Biochemist: The target is a STAS domain-containing protein from Sporomusaceae: MSIWVKADSQQVYINISGDVFTEHIELLQSSLLEHLYYGYRRIVLNMNDVRNFDHNGLAMLRFVRERFAKYGGVIILEDAKGHVGEF

The starting binder is a nanobody: EVQLVESGGGLVQAGDSLRLSCTASGRTSSIIPVAWFRQAPGKEREFVSVIFLRTGITDYADSVRGRFSISADSAKNTVYLQMNSLKPEDTAVYYCAVILVDGGPLVRNAESYVHWGQGTQVTVSS

Structure prediction before any mutation:
């Protein structure tokens, strides 16, 4: 799993690529939550270059989305391959 | 359960340096940021510095920016606070504290922190 991050004053753009296995889920969760805690409220998460996405990642993304929503934030998925489906 | 132990405090002269350590044990994988707070006699705890362990992002209170530096050694589960150019106004008990994955997002607010160390005294004489 590779992560590329670009942030501006309005949002964080995150591109993940490669294989996202079970052992990567906790790292991804922590990375997303750290942006919320630093003060960002808008993340665009691009998953278009992900080959395999572990099914435990769906629950993690929903948890993080709910955490962002609690504080007025949003996570936008770009997921052309449908790894997560309805989000 | 997360447990935090601070060390490295002491009595120094104005202008001296000290390095504080905060070592975490227990379920450390749930830690999102680690922060330092300090409390002088008769005052409330105030934010000093924070580090986000995955992204490496750091932040500082204005009163210490440029003099203090926060860093982490993930292999040792330890966060350091390097304090340079110490002033008598820096005299306080220094605490490390953590927010976990299910905690609040306001990292400068002490109320967001769920586990605290016992504290280490820093005394800066003039």
């Amino acid at each position: 799993m590779s992560i590329w991050v670009k942030a501006d004053s309005q949002q964080v753009y995150i591109n993940i690529s490669g294989d996202v296995f079970t052992e990567h889920i906790e790292l991804l969760q922590s990375s997303l939550l750290e942006h919320l805690y630093y003060g960002y409220r808008r993340i665009v998460l691009n998953m278009n270059d992900v080959r395999n996405f572990d099914h435990n990642g769906l629950a993690m993304l929903r948890f993080v989305r709910e955490r962002f929503a609690k504080y007025g934030g949003v996570i936008i998925l770009e997921d052309a391959k449908g790894h997560v489906g309805e989000f | 359960e997360v447990q935090l132990v601070e060390s490295g405090g002491g009595l120094v002269q104005a202008g001296d340096s000290l390095r504080l350590s905060c070592t975490a044990s227990g379920r450390t994988s749930s830690i999102i940021p680690v922060a330092w707070f300090r409390q002088a006699p008769g005052k409330e705890r105030e934010f000093v510095s924070v580090i986000f362990l995955r992204t490496g992002i750091t932040d500082y209170a204005d009163s210490v920016r440029g003099r203090f530096s926060i860093s982490a050694d993930s292999a040792k589960n330890t966060v350091y606070l390097q304090m340079n150019s110490l002033k008598p106004e820096d005299t306080a008990v220094y605490y490390c504290a953590v927010i976990l994955v299910d905690g609040g997002p306001l990292v400068r607010n002490a109320e967001s922190y769920v586990h605290w160390g016992q504290g280490t005294q820093v005394t800066v004489s003039s």

Where do they meet?

Structural biologist: On a largely helical patch. Numbering each chain sequentially, CDR1 reaches target Glu26 and Ser30, CDR2 covers target Glu34 and Tyr38, and CDR3 extends to target Arg67 and Tyr71. All three loops touch target Tyr37. Every structure and binding outcome here is computed, not measured.

Biochemist: Take p.Ser29Arg, p.Ile32Val, p.Phe52Leu and p.Gly104Val. Binder Ser29 hydrogen-bonds to target Glu26, Ile32 and Phe52 both contact target Glu34 and Tyr37, and Gly104 grazes the surface. Which binds more tightly, this variant or our starting baseline?

Structural biologist: The baseline, by prediction. The variant has no reliable docking position. Trimming two hydrophobic side chains may loosen the packing, but no mutation is isolated.

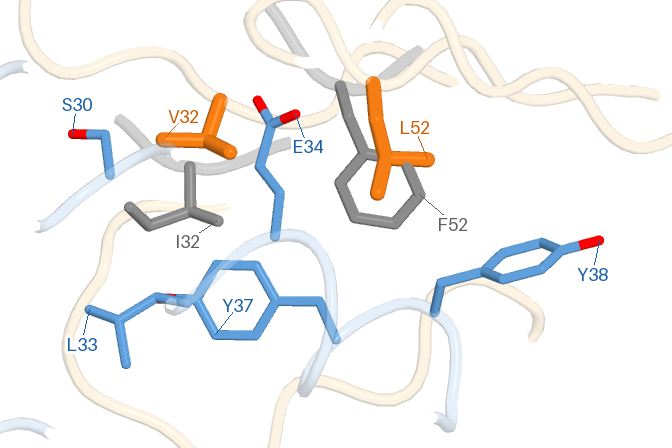
Mutations p.Ile32Val and p.Phe52Leu, with old side chains gray, new ones orange, and target residues including Glu34 and Tyr37 blue. In every panel, a dashed line is a polar contact in that particular model; the text goes by what most predictions agree on, which may be fewer bonds.

Biochemist: Binder Gly103 makes backbone hydrogen bonds with target Tyr37 and Arg67. Say we introduce p.Gly103Ser: gain, loss or no real change?

Structural biologist: A predicted loss, with the binder's placement now uncertain. Glycine permits backbone angles that other residues resist, and this loop may need them.

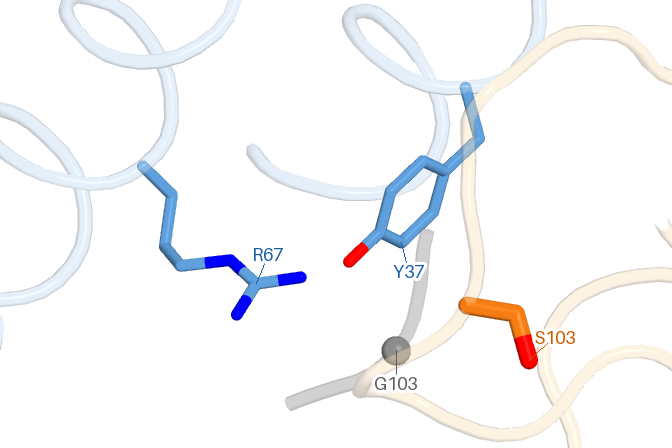
Mutation p.Gly103Ser beside target Tyr37 and Arg67.

Biochemist: Do p.Ser29Tyr, p.Ile57Val, p.Asp102Phe and p.Gly104Tyr make a better binder? Ser29 bonds to target Glu26, Ile57 rests on target Tyr38, and Asp102 and Gly104 skim target Tyr37 and Arg67.

Structural biologist: No, a far worse one in the predictions, without a convincing complex. Three new aromatic rings may be too bulky for the rim of the site.

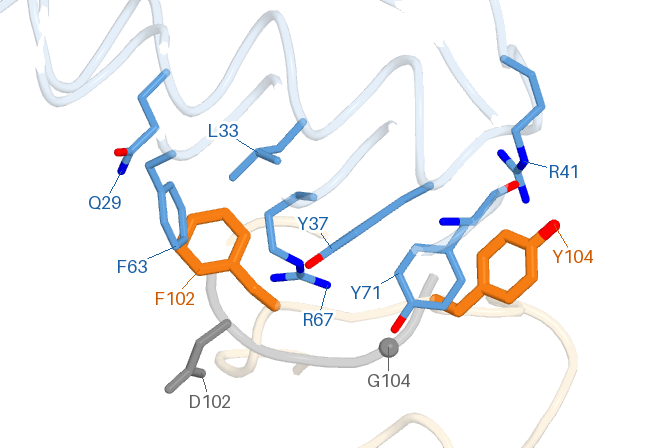
Mutations p.Gly104Tyr and p.Asp102Phe, overlaid on the baseline pose near target Tyr37, Arg67 and Tyr71.

Biochemist: Any binding benefit from p.Gly104Asp alone? That glycine only brushes target Tyr37, Arg67 and Tyr71.

Structural biologist: Yes, a predicted benefit, and this becomes the baseline. The aspartate just grazes target Tyr37 and Tyr71, so contacts don't explain it. Its negative charge might suit nearby target Arg67, though no salt bridge appears.

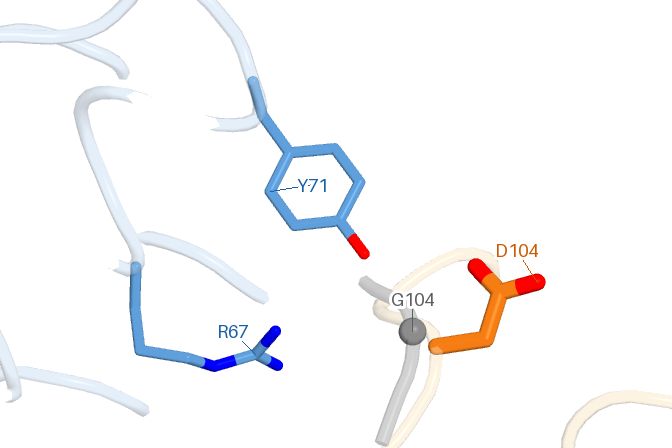
Mutation p.Gly104Asp with target Arg67 and Tyr71.

Biochemist: Consider p.Pro33Ala, p.Leu100Gly, p.Asp102Ser and p.Val107Pro. All four old residues meet target Tyr37: Pro33 and Val107 by packing, Leu100 through its backbone, Asp102 only faintly. Does variant or baseline bind more tightly?

Structural biologist: The baseline, by a wide predicted margin. Binder Gly100 and Pro107 preserve their contacts and Asp104 gains a hydrogen bond to target Tyr71, but Ala33 disengages and Ile32 loses target Leu33. Thinner packing and a floppier CDR3 could outweigh the new bond.

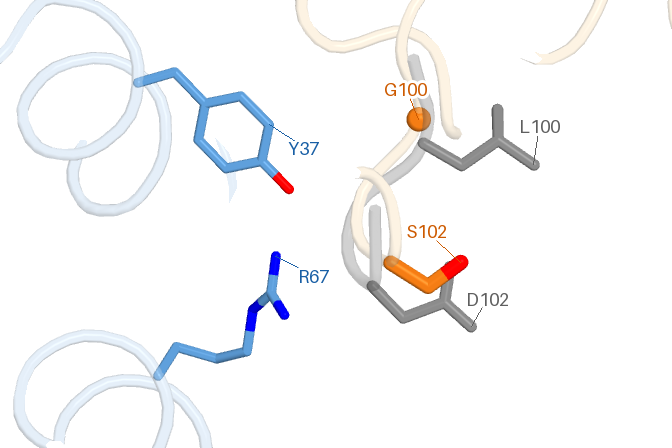
Mutations p.Leu100Gly and p.Asp102Ser near target Tyr37 and Arg67.

Biochemist: Suppose we make p.Phe52Trp, p.Leu100Phe and p.Asp102Pro. Phe52 lies against target Glu34, Tyr37 and Tyr38, while Leu100's backbone bonds to target Tyr37 and Asp102 hardly engages. Gain, loss or neither?

Structural biologist: A large predicted loss, with no dependable pose. Tryptophan may crowd the helix, or proline may distort CDR3.

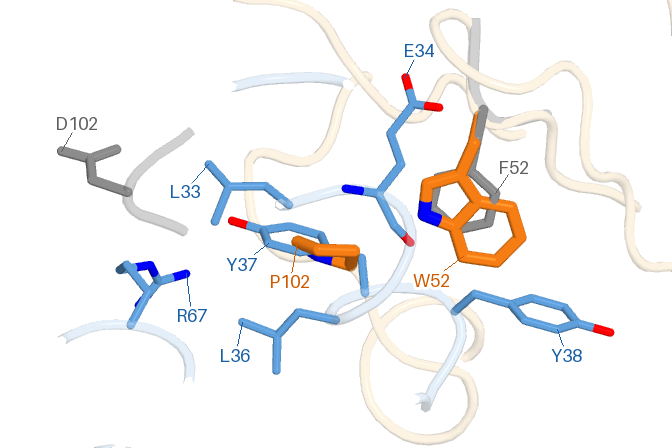
Mutations p.Phe52Trp and p.Asp102Pro, overlaid on the baseline pose near target Glu34, Tyr37, Tyr38 and Arg67.

Biochemist: Binder Val101 touches target Leu33 and makes a backbone hydrogen bond with target Tyr37. Does p.Val101Pro improve the binder?

Structural biologist: No, it is predicted to be worse. Yet the proline adds packing against target Gln29 and Phe63 and a backbone bond to target Arg67, and binder Arg27 gains a salt bridge with target Glu26. Meanwhile, binder Arg54 and Thr55 lose packing against target Ser30 and Glu34, respectively. The gains may come at CDR2's expense.

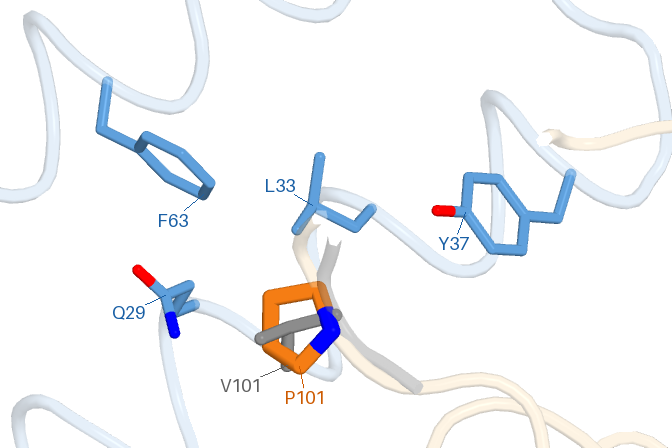
Mutation p.Val101Pro among target Gln29, Leu33, Tyr37 and Phe63.

Biochemist: Any benefit from p.Phe52Trp, p.Gly56Ser and p.Gly103Ser? Phe52 presses on target Glu34 and the neighboring tyrosines, Gly56 skims that glutamate, and Gly103 bonds to target Tyr37 and Arg67.

Structural biologist: None; the set is a severe predicted liability and leaves the docking unresolved. Serine at binder position 103 already hurts alone, and tryptophan may compound that.

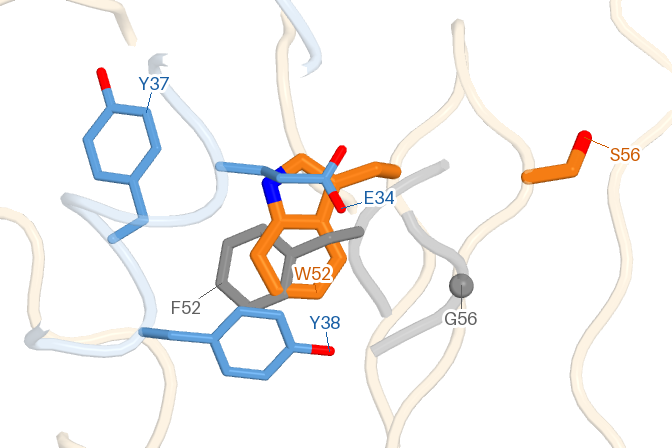
Mutations p.Phe52Trp and p.Gly56Ser beside target Glu34, Tyr37 and Tyr38.

Biochemist: Compare p.Ile32Arg, p.Phe52Asn, p.Leu100Ile and p.Asp102Trp with the baseline. Ile32 and Phe52 cover target Glu34 and Tyr37, Leu100 bonds to that tyrosine, and Asp102 is peripheral. Which binds more tightly?

Structural biologist: The baseline is predicted to, by far. The variant cannot be placed reliably. Putting polar groups in two hydrophobic packing positions plausibly undermines the center of the interface.

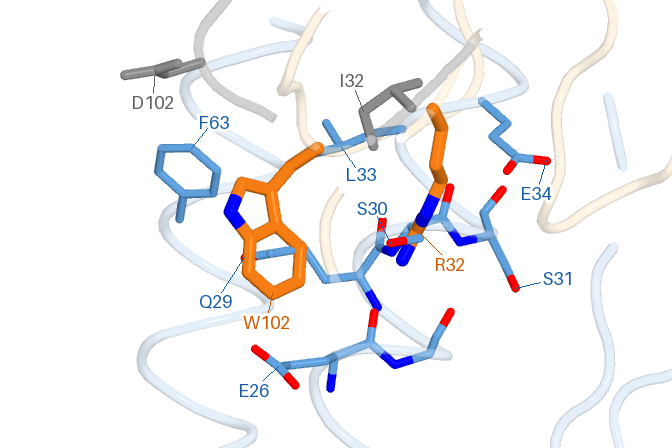
Mutations p.Asp102Trp and p.Ile32Arg, overlaid on the baseline pose near target Ser30, Leu33, Glu34 and Phe63.

Biochemist: Say we make only p.Phe52His, changing the ring against target Glu34, Tyr37 and Tyr38. Gain, loss or no change?

Structural biologist: A large computed loss, with no trustworthy pose. Here the position is isolated. Histidine is aromatic but smaller and more polar, suggesting that this spot needs a broader hydrophobic face.

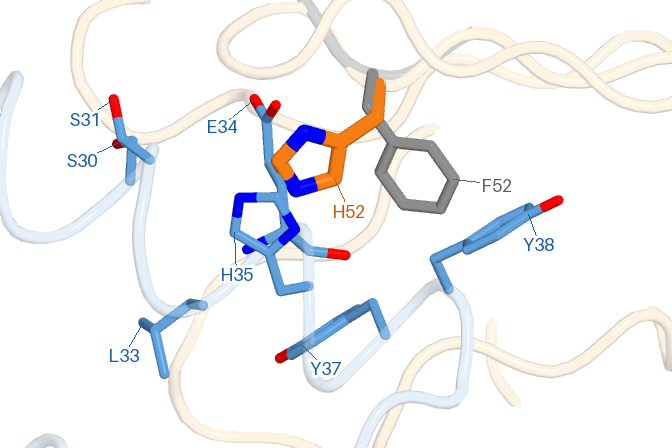
Mutation p.Phe52His, overlaid on the baseline pose near target Glu34, Tyr37 and Tyr38.

Biochemist: Do p.Ser29Asn, p.Phe52Ala, p.Thr55Gln and p.Asp104Asn make a better binder? Ser29 and Asp104 make glancing contacts, Phe52 supplies that same ring, and Thr55 hydrogen-bonds to target Glu34 and touches target His35.

Structural biologist: No, a much worse one is predicted, and its placement is unclear. Removing the ring is a likely cause, and glutamine may be too long to reproduce threonine's hydrogen bond.

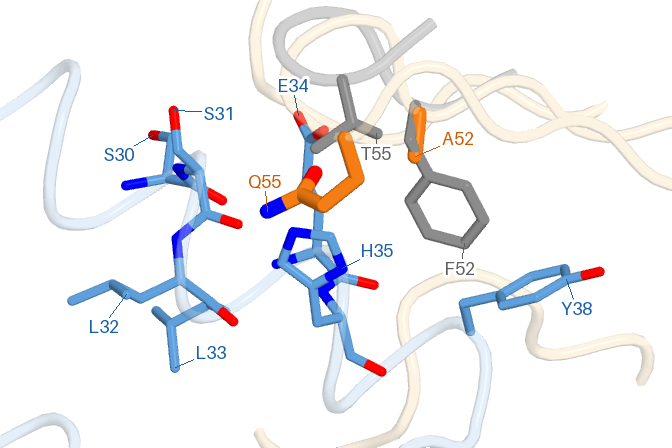
Mutations p.Thr55Gln and p.Phe52Ala, overlaid on the baseline pose near target Glu34, His35 and Tyr38.

Biochemist: Any benefit from p.Pro33Phe, p.Arg54Glu and p.Ile57Ser? Pro33 meets target Tyr37, Ile57 meets target Tyr38, and Arg54 stretches along target Leu27, Ser30, Ser31 and Glu34.

Structural biologist: None; they are a major predicted liability, yielding no credible complex. The new glutamate may repel target Glu34, while serine offers target Tyr38 little to lean on.

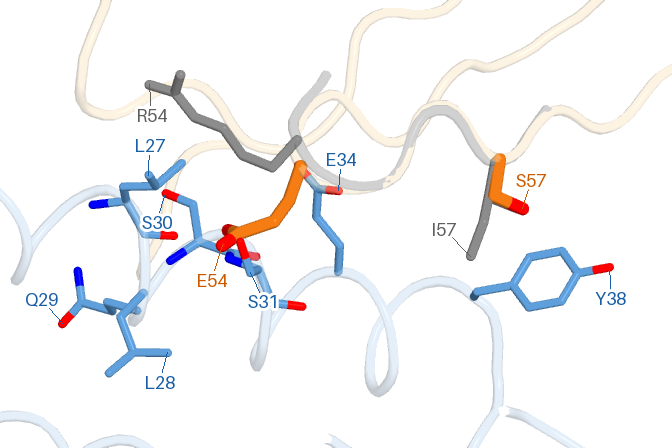
Mutations p.Arg54Glu and p.Ile57Ser, overlaid on the baseline pose near target Leu27, Ser30, Glu34 and Tyr38.

Biochemist: Take p.Thr55Ser, p.Ile57Arg and p.Ile99Leu. Thr55 bonds to target Glu34, Ile57 contacts target Tyr38, and Ile99 contacts target Tyr37. Which is tighter, variant or baseline?

Structural biologist: The variant, by prediction, so it becomes the baseline. Ser55 sheds threonine's packing but keeps its hydrogen bonds, and Arg57 and Leu99 retain their tyrosine partners. Binder Val101 now reaches target Gln29 and Phe63, and Ser29 gains a backbone bond to target Ser30. The loops may settle better, though no single mutation can be credited.

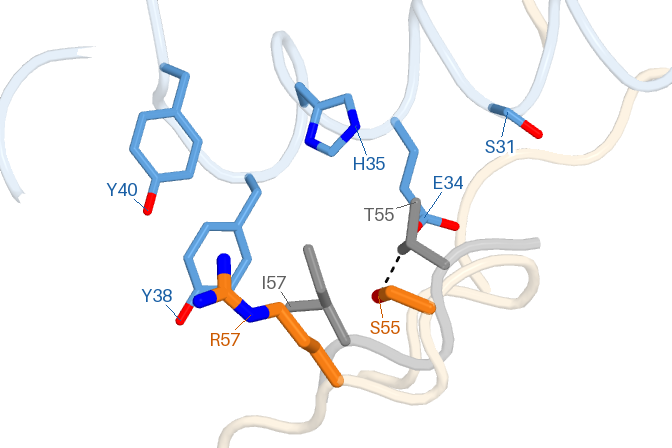
Mutations p.Thr55Ser and p.Ile57Arg near target Glu34, His35 and Tyr38.

Biochemist: Suppose we add p.Pro33Leu, p.Phe52Tyr, p.Arg57Val and p.Val101Pro. Pro33 and Phe52 touch target Tyr37, Arg57 touches target Tyr38, and Val101 sits against target Gln29, Leu33 and Phe63. Gain, loss or neither?

Structural biologist: A predicted gain, and all four enter the baseline. Each keeps its predecessor's partners, while binder Ser29 loses its bond to target Ser30 and Pro105 leaves target Leu36, so the contacts offer no clear explanation. Tyrosine preserves the six-membered ring, and leucine may fit target Tyr37 more snugly. Since Pro101 hurts alone in an earlier baseline, either its effect depends on context or the others compensate.

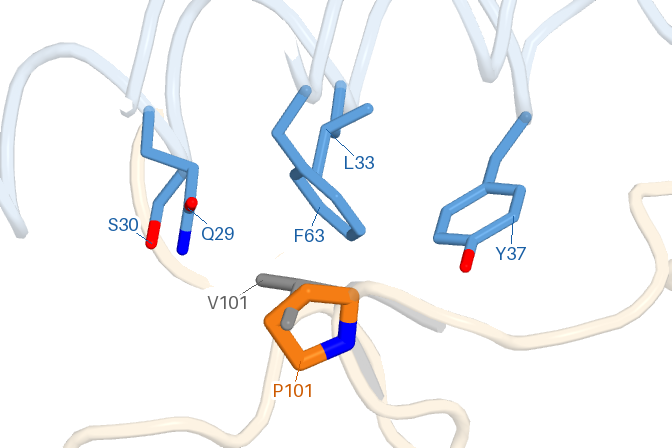
Mutation p.Val101Pro with target Gln29, Ser30, Leu33, Tyr37 and Phe63.

Biochemist: Do p.Asp102Asn, p.Gly103Leu and p.Pro105Leu improve the binder? Asp102 skims the surface, Gly103 bonds to target Tyr37 and Arg67, and Pro105 rests on target Tyr37 and Tyr71.

Structural biologist: No, they make it far worse in the predictions, with no settled pose. Replacing both glycine and proline probably disrupts the shape of CDR3.

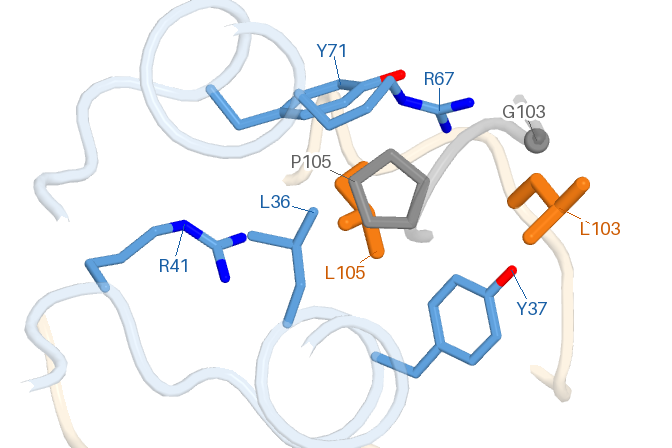
Mutations p.Gly103Leu and p.Pro105Leu near target Tyr37, Arg67 and Tyr71.

Biochemist: Any benefit from p.Leu33Ala, p.Arg54Tyr and p.Pro101Leu? Binder Leu33 contacts target Tyr37, Arg54 lines target Leu27, Ser30 and Glu34, and Pro101 meets target Gln29, Leu33 and Phe63.

Structural biologist: None; a heavy penalty is predicted. Tyr54 keeps arginine's contacts, but Ala33 loses its partner and Leu101 gives up target Gln29 and Phe63. Binder Leu53 also loses its backbone bond to target Glu34, although Ser55 gains a hydrogen bond to target Tyr38. Losses across all three loops probably add up.

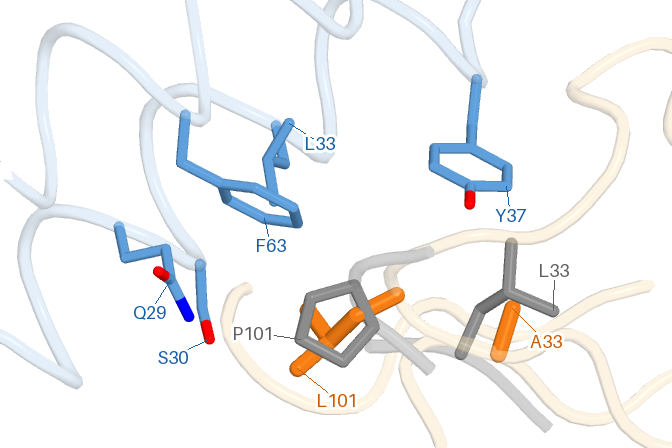
Mutations p.Pro101Leu and p.Leu33Ala near target Gln29, Leu33, Tyr37 and Phe63.

Biochemist: Compare p.Ile32Lys, p.Leu33Tyr, p.Leu100Phe and p.Asp102Tyr with the baseline. Binder Ile32 and Leu33 press against target Tyr37, Leu100 bonds to it, and Asp102 brushes it. Which binds more tightly?

Structural biologist: The predictions strongly favor the baseline and leave the variant's position uncertain. A partly buried lysine and three added rings may be more than this surface accommodates.

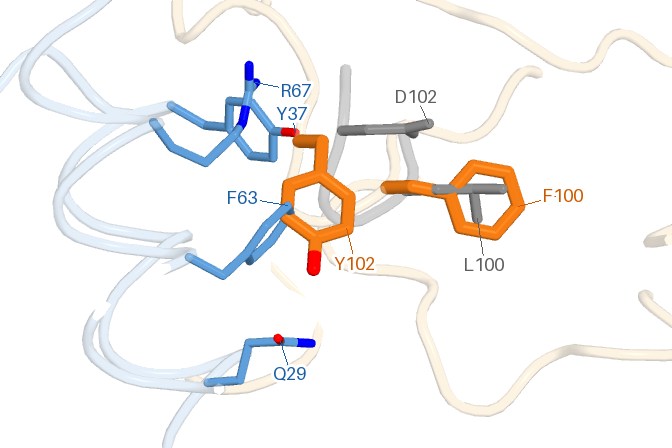
Mutations p.Asp102Tyr and p.Leu100Phe, overlaid on the baseline pose near target Gln29, Tyr37, Phe63 and Arg67.

Biochemist: Say we introduce p.Leu53Lys, p.Leu99Arg and p.Pro101Met. Leu53's backbone bonds to target Glu34, Leu99 lies against target Tyr37, and Pro101 contacts target Gln29, Leu33 and Phe63. Gain, loss or no change?

Structural biologist: A large predicted loss, without a reliable complex. Exchanging two leucines for charged residues may disturb packing, and methionine lacks proline's restraint on the loop.

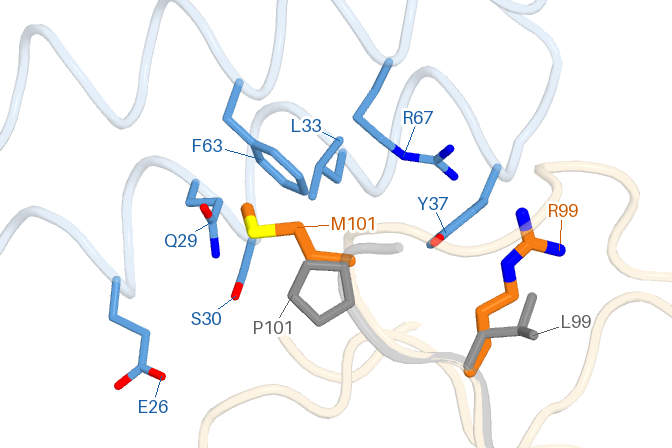
Mutations p.Pro101Met and p.Leu99Arg, overlaid on the baseline pose near target Gln29, Leu33, Tyr37 and Phe63.

Biochemist: Which design comes out best overall?

Structural biologist: The one carrying p.Pro33Leu, p.Phe52Tyr, p.Thr55Ser, p.Ile57Val, p.Ile99Leu, p.Val101Pro and p.Gly104Asp. It has a confidently modelled interface and is predicted to bind far better than the starting nanobody: EVQLVESGGGLVQAGDSLRLSCTASGRTSSIILVAWFRQAPGKEREFVSVIYLRSGVTDYADSVRGRFSISADSAKNTVYLQMNSLKPEDTAVYYCAVLLPDGDPLVRNAESYVHWGQGTQVTVSS

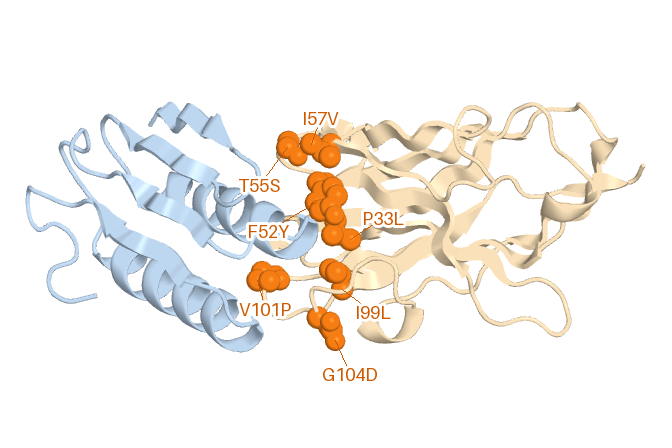
The whole final complex, with the target pale blue, the binder pale orange and side chains that differ from the start as orange spheres.

Biochemist: So what does this target want from a binder?

Structural biologist: The predictions favor surrounding target Tyr37 with moderately sized hydrophobic side chains, here binder Ile32, Leu33, Leu99, Pro105 and Val107, plus phenylalanine or tyrosine at 52. They favor holding target Glu34 with backbone hydrogen bonds from binder positions 53 to 55 and a small hydroxyl side chain at 55. Binder position 57 can meet target Tyr38 with isoleucine, arginine or valine.

In CDR3, they favor glycine at 103 for backbone bonds to target Tyr37 and Arg67, aspartate at 104, and valine or, depending on context, proline at 101. The clearest things to avoid are histidine at 52 and serine at 103, each unfavorable alone. Combined mutations also argue, less directly, against alanine at 33, tryptophan or nonaromatic residues at 52, charges at 32 or 99, an acid at 54, and extra aromatic bulk in CDR3.